Interviewer: The target is PTS sugar transporter subunit IIA, from Bacillota.

Target sequence: MDLINENLIQINVMLKDKNEVINELAEMLYNDERTCNKEGLIQDILKREEEFSTSMGLGVAIPHAHTEHVNKPSLIFIKLSEAISWGNDDNVELIFGIANPSTNISNDHLKILAELARKLMDDEFRGKLVSIEDKKEALKIVSFLNNCI

Starting minibinder: QKIAKMLFFVFAEAADYLQGYPEYLEEVDDEEDFEDLVDIFVDYFVDNGLIDEDDEDEFSIRELIRAALRNLIF

Predicted structure:
Amino acid sequence: MDLINENLIQINVMLKDKNEVINELAEMLYNDERTCNKEGLIQDILKREEEFSTSMGLGVAIPHAHTEHVNKPSLIFIKLSEAISWGNDDNVELIFGIANPSTNISNDHLKILAELARKLMDDEFRGKLVSIEDKKEALKIVSFLNNCI
Amino acid sequence: QKIAKMLFFVFAEAADYLQGYPEYLEEVDDEEDFEDLVDIFVDYFVDNGLIDEDDEDEFSIRELIRAALRNLIF
């Protein structure tokens, strides 16, 4: 059971804005067979994002949703080739997408977010993610999160 | 940078607290419920010494807790 794998990691991707990022998150989940309804998933993430921005500062955003359109807890990592605006003057380069099935009563996302947030406070950890060139190396760095589920 | 790092800290601590009280995820139906929950978490952070009083000069602890809870609950 994996929360994140190589198919859910993209490194040095050129995406123009937040909407393209959210579309790409859904495409990656579709390609890893975690959703059968990309459009429904996109709409759930967009709806959540419009209620309150998911930018966290330090170049990080965590676009996410509780959604009926994914079949298991999923974490997606995108490292952008260039930072983009996320709104509210936040520029974002590191994207951690999180999709949690609406039927999941365990609230796995809380443990995932806690452990991720603790790591993201660390300048060295973020620096590794920004400088990485290879999704296999990125997976080594973030795969500890698979222990959360 | 200091404010963002503090947000990550508040986020992690709030997520840990919510894991012990998952019923809070179910109890928030409107903005008044949400602000009541923010009050509970502010009290938790203050009562347990999780926030340095000197840092209040640079940011609002309530705003950080509000931001964390919106991402954790919704």

Designer: Every structure and effect I describe comes from a computed prediction of the interface, not from measurement.

Interviewer: Is L72A deleterious to binding of the target?

Designer: Yes, it is predicted to be deleterious. In the binder's fifth helix, L72 rests against target L110 and L113. Alanine keeps the backbone hydrogen bond to target H109 but reaches neither leucine, and binder L18 and L25 also lose contact. The lost hydrophobic cover probably explains the drop, and the starting design remains the incumbent.

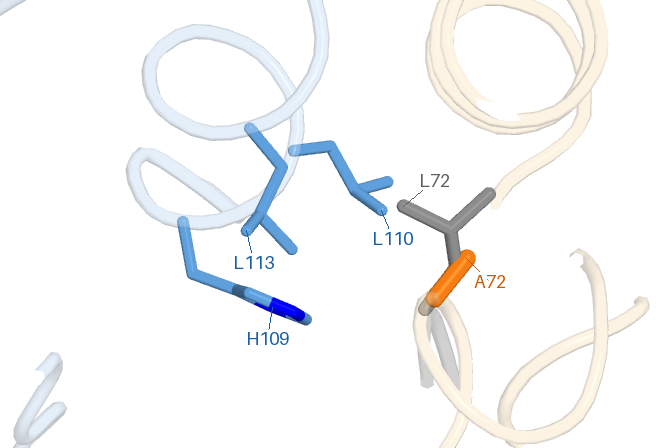
L72A beside target H109, L110 and L113, with the old side chain gray, the new one orange and the target blue. Only one of the repeated predictions is pictured each time, with dashes for its possible hydrogen bonds; the text follows the consensus of the predictions, so the two can differ.

Interviewer: If we make L7Y, F11D, A67F and F74Q, do we lose affinity?

Designer: Yes, predicted affinity falls sharply, and the candidate has no reliable placement. My suspect is F11D in the first helix, which puts a charge where phenylalanine met the nonpolar target residues M56, I62, L113 and A117. The other mutations could also contribute.

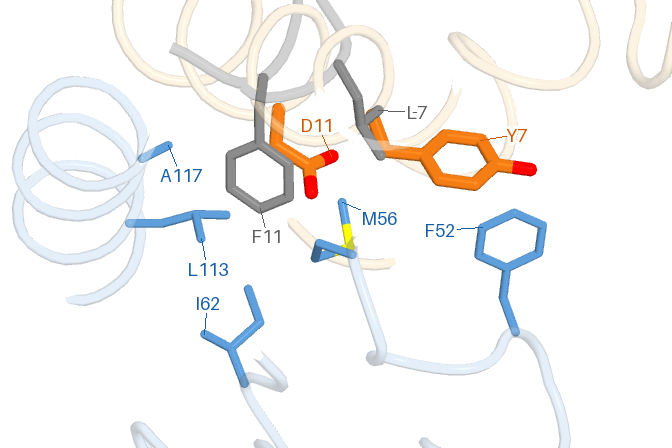
F11D and L7Y with target F52, M56, I62, L113 and A117.

Interviewer: Could Q1Y, A15L, Q19L and F74Y together weaken the interaction?

Designer: Yes, they likely weaken it greatly, leaving the binding geometry uncertain. In the incumbent's first helix, A15 touches target A114, and Q19 touches target L110 and K111. Leucine at 15 may be too bulky, but no mutation is isolated here.

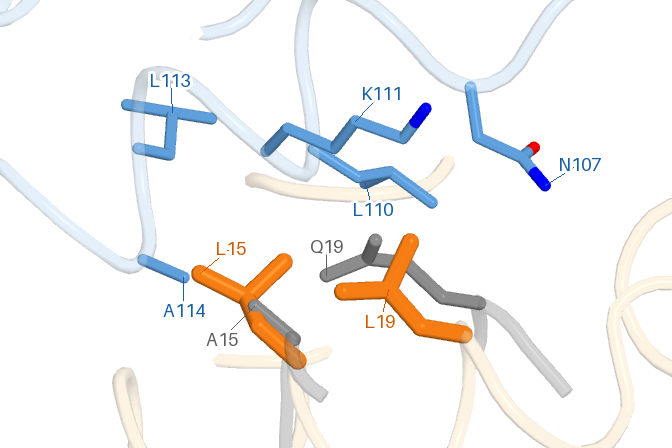
Q19L and A15L with target N107, L110, K111, L113 and A114.

Interviewer: What is your verdict on R70M: a help, a hindrance, or neither?

Designer: Neither, by the prediction. At this fifth-helix position, methionine keeps both the contact with target F52 and the backbone hydrogen bond to target R48. Arginine's charge seems dispensable, but the incumbent stays.

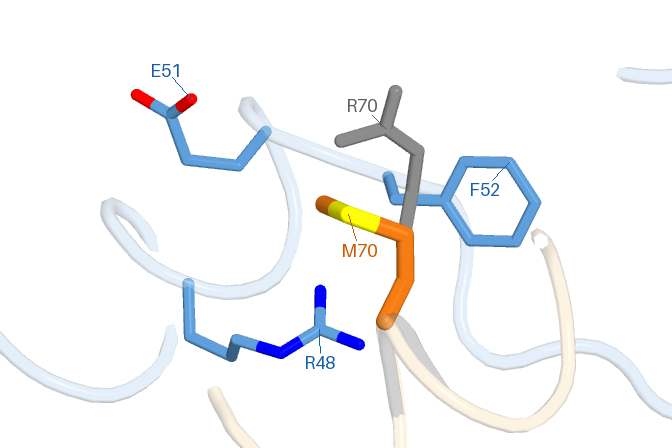
R70M with target R48, E51 and F52.

Interviewer: Does L72M leave the target bound more firmly than the incumbent does?

Designer: No, less firmly in the model. Methionine still reaches target L110 but loses L113 and the backbone bond to H109. Given alanine's result too, I infer that this spot needs leucine's branched shape as well as its hydrophobicity.

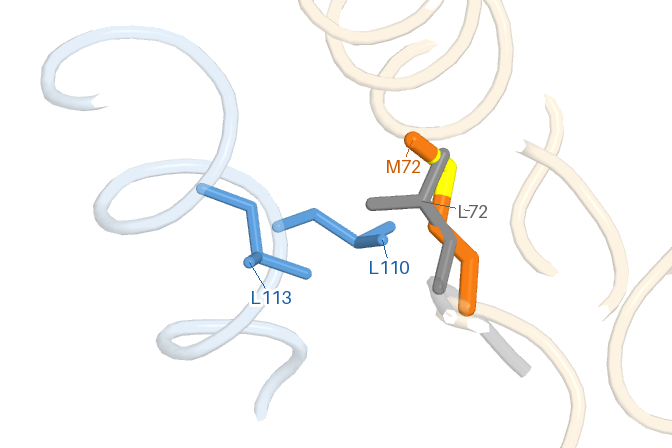
L72M with target L110 and L113.

Interviewer: Does the L7K candidate retain, exceed, or fall short of the incumbent's binding?

Designer: It is expected to retain it, so we keep the incumbent. Lysine's hydrocarbon stem lies along target M56, as this first-helix leucine did, and it adds a hydrogen bond to the backbone of target S55. Losses elsewhere, including binder L72's bond to target H109, may offset that.

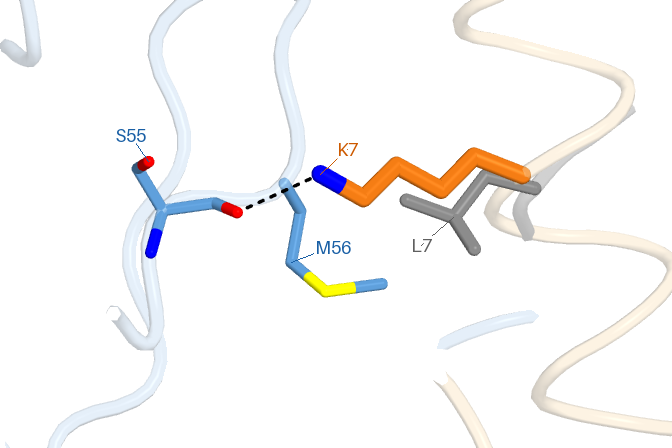
L7K with target S55 and M56.

Interviewer: Is F8L deleterious to binding?

Designer: No, it is predicted to be neutral, and is not adopted. From the first helix, F8 covers target M56, L58, V60, A117, L120 and M121. Leucine gives up L58 and V60 but holds the rest, suggesting that this hydrophobic patch does not require a ring.

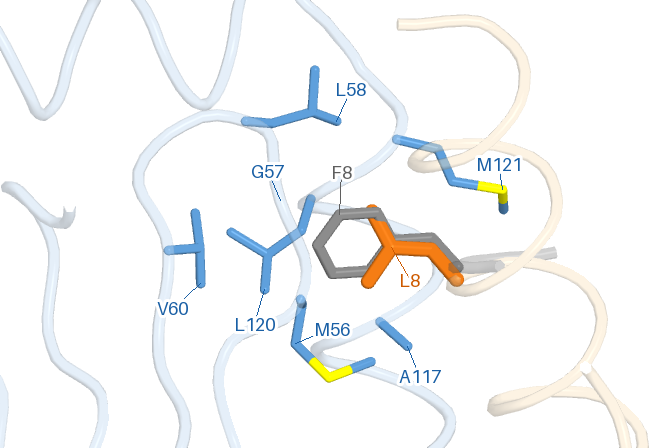
F8L with target M56, G57, L58, V60, A117, L120 and M121.

Interviewer: If we make F11I, do we lose affinity?

Designer: No, we gain it in the prediction, and this candidate becomes the incumbent. Isoleucine keeps target L113 and A117 while releasing M56 and I62. Binder N71 now meets target M56 and makes a backbone bond to H109, which binder L72 no longer does. Perhaps the smaller side chain lets its neighbours settle better, though the contacts alone do not establish that.

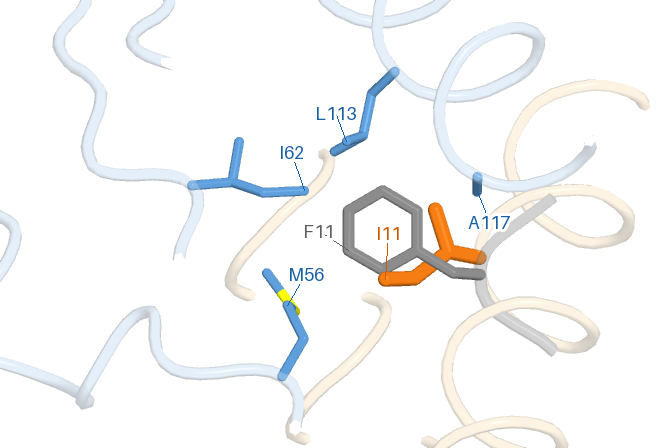
F11I with target M56, I62, L113 and A117.

Interviewer: Could F74Y weaken the interaction?

Designer: Unlikely; modelled binding stays similar, and the incumbent stands. The binder's terminal residue only grazes target R48, H64 and H66 with either ring, so the added hydroxyl appears to have little to do.

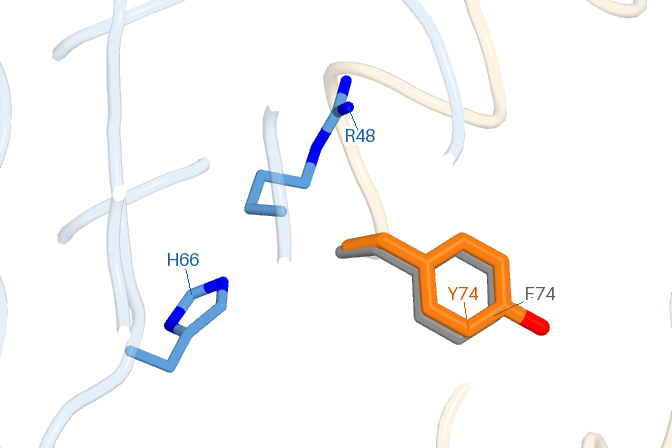
F74Y with target R48 and H66.

Interviewer: And your verdict on F8L with I11 in place: help, hindrance, or neither?

Designer: Neither, really, as computed. Leucine again lets go of target L58 and V60, while binder I11 picks up target M56. It looks like an even trade, and the incumbent keeps F8.

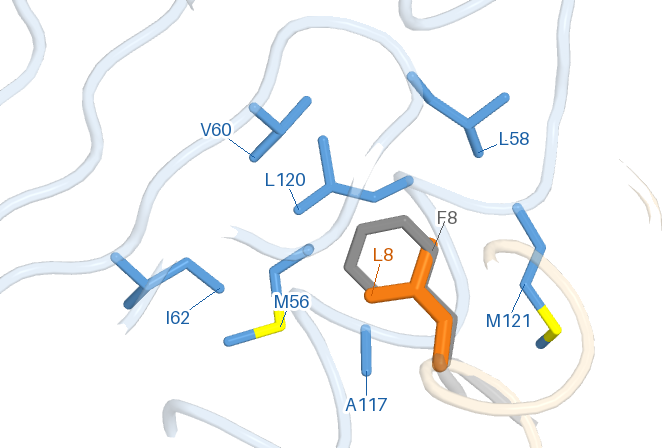
F8L with target M56, L58, V60, I62, A117, L120 and M121.

Interviewer: Do F8L, A15G, R70F and F74Y together hold the target more firmly than the incumbent does?

Designer: Yes, more firmly by prediction, and all four carry forward. Binder R70 touched only target F52, whereas F70 also lies against R48 and E51, whose side chains have nonpolar stretches that a ring can cover. G15 only brushes target A114, while L8 and Y74 behave as before. Since F8L and F74Y were each neutral alone, R70F is a plausible contributor, but I cannot separate it from A15G or a combined effect.

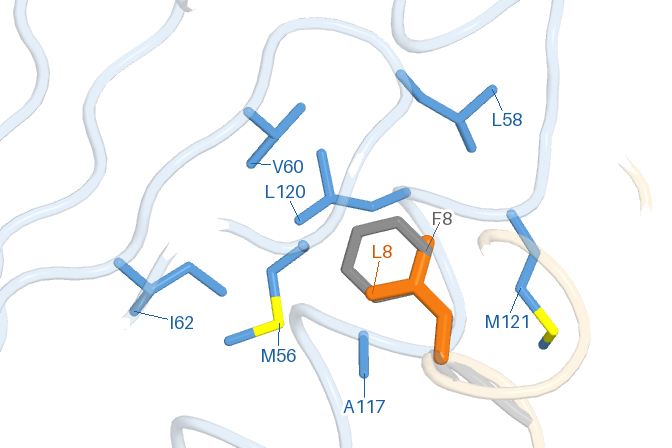
F8L with target M56, L58, V60, I62, A117, L120 and M121.

Interviewer: Does a candidate with P22M, L25I, F70W and N71Q retain, exceed, or fall short of the incumbent's binding?

Designer: It falls short in the model. Tryptophan keeps target F52 but loses R48 and E51. Glutamine preserves N71's interactions and adds target F52 and a hydrogen bond to the S53 backbone. In the binder's second helix, M22 skims the target and I25 has no lasting contact. The poorer fit at 70 may outweigh the additions, though the cause is not isolated.

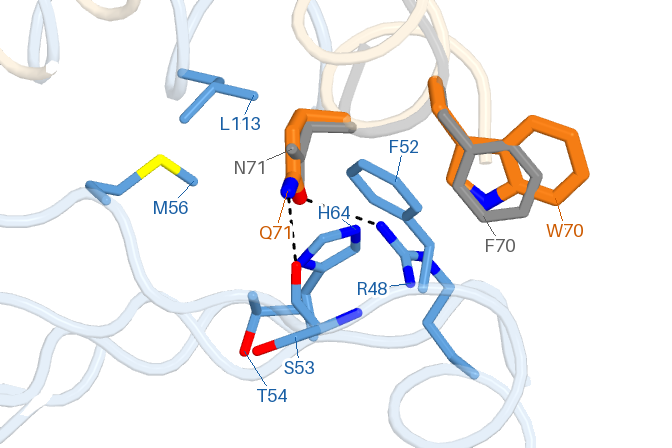
N71Q and F70W with target R48, F52, S53, T54, M56, H64 and L113.

Interviewer: Is the combination of L8R, P22L, L25I and L72V deleterious?

Designer: Yes, severely so in the prediction, which yields no dependable arrangement. L8R brings a charge to the patch around target M56, L120 and M121, while L72V shortens a leucine already sensitive to replacement. Either could be responsible, and the second-helix mutations cannot be excluded.

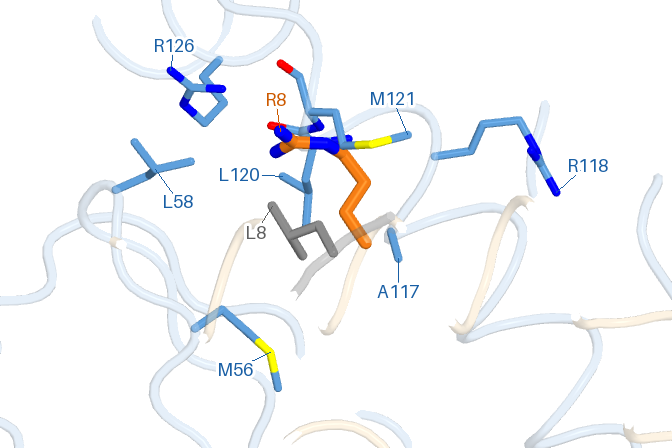
L8R, laid onto the earlier design's pose, with target M56, L58, A117, R118, L120, M121 and R126.

Interviewer: If we make N71H, do we lose affinity?

Designer: No, predicted affinity is kept, and so is the incumbent. Like this fifth-helix asparagine, histidine hydrogen-bonds to target R48, touches M56 and makes the backbone bond to H109. It also reaches target F52, without evident benefit. Either polar side chain seems adequate.

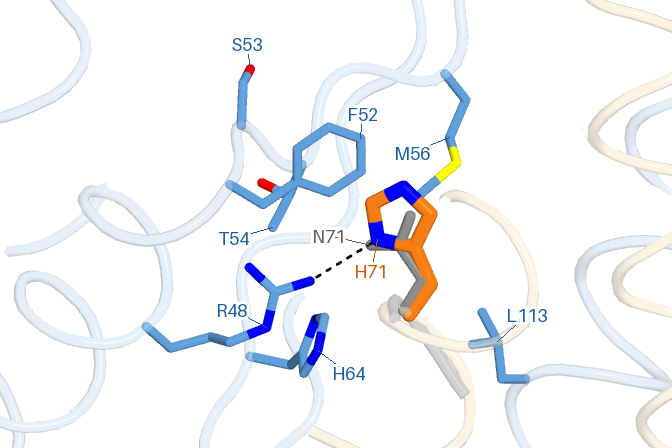
N71H with target R48, F52, S53, T54, M56, H64 and L113.

Interviewer: Could Q19R, L25I, A67S and L72P weaken the interaction?

Designer: Yes, a large weakening is expected, and the model cannot place the binder with any certainty. Proline may distort the fifth helix while removing L72's grip on target L110 and L113. Q19R also adds positive charge near target K111, and A67S puts a polar group by target F52. Their shares cannot be untangled.

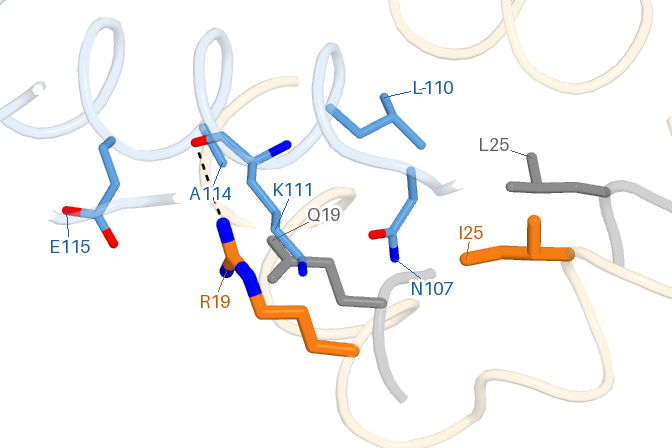
Q19R and L25I with target N107, L110, K111, A114 and E115.

Interviewer: Are A4V, D16Q, F70V and N71D together a help, a hindrance, or neither?

Designer: A predicted hindrance. V4 keeps alanine's contacts with target G57 and L58, but Q16 reduces the salt bridge with target R118 to a hydrogen bond, and V70 reaches only target F52. D71 gains a salt bridge to target R48, yet it and binder L7 and I11 all leave target M56. These losses plausibly outweigh the new charge pair.

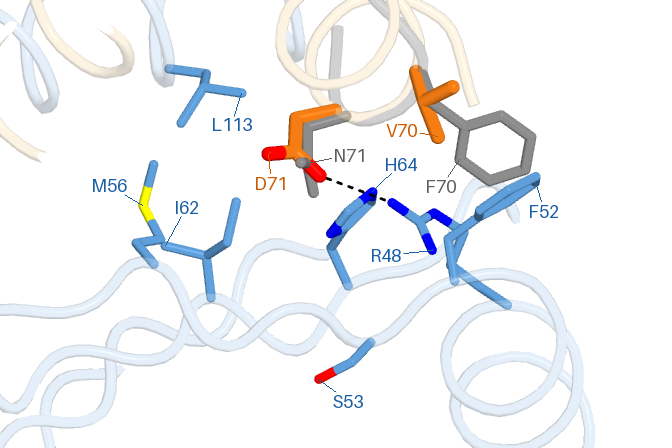
N71D and F70V with target R48, F52, S53, M56, I62, H64 and L113.

Interviewer: Do Q1A, F9W, A12I and P22I leave the target bound more firmly than the incumbent does?

Designer: No, less firmly, as modelled. In the first helix, W9 only skims target M121, which F9 rested against, while I12 adds target A117 to its R118 contact. Binder I22 reaches target N107, position 1 stays marginal, and binder N71 swaps target M56 for I62. The contacts offer no clear explanation for the decline.

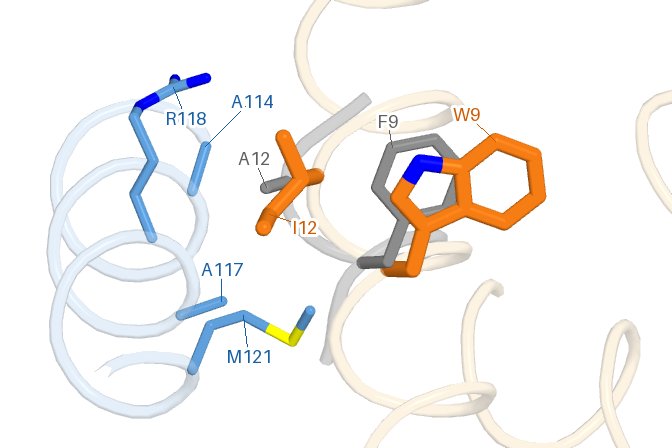
A12I and F9W with target A114, A117, R118 and M121.

Interviewer: Which design comes out best overall?

Designer: The incumbent carrying F8L, F11I, A15G, R70F and F74Y. It is predicted to bind far better than the start, with a confidently modelled interface.

Its sequence: QKIAKMLLFVIAEAGDYLQGYPEYLEEVDDEEDFEDLVDIFVDYFVDNGLIDEDDEDEFSIRELIRAALFNLIY

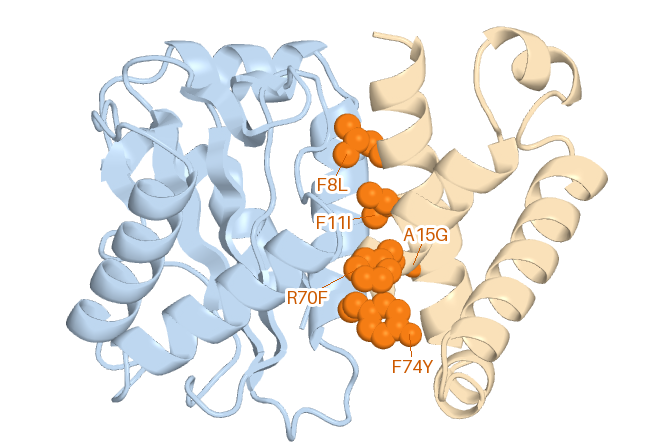
The final complex, with the target pale blue, the binder pale orange and side chains that differ from the start as orange spheres.

Interviewer: What does this target want from a binder?

Designer: The predictions favor a hydrophobic face on the first helix: leucine or phenylalanine at 8 against target M56, A117, L120 and M121, and isoleucine at 11 against M56, L113 and A117. Around it, the best design keeps small residues at 4, 12 and 15, and salt bridges from binder K5 and D16 to target D123 and R118, though none of these is tested alone.

In the fifth helix, they favor leucine at 72 against target L110 and L113, and asparagine or histidine at 71 to hydrogen-bond with target R48. Phenylalanine at 70, covering target R48, E51 and F52, looks useful on evidence from combined mutations. Position 7 tolerates lysine, and 74 takes phenylalanine or tyrosine.

They argue most directly against replacing L72. Charges at 8 or 11 and extra bulk at 15 also look risky, although they appear only alongside other mutations.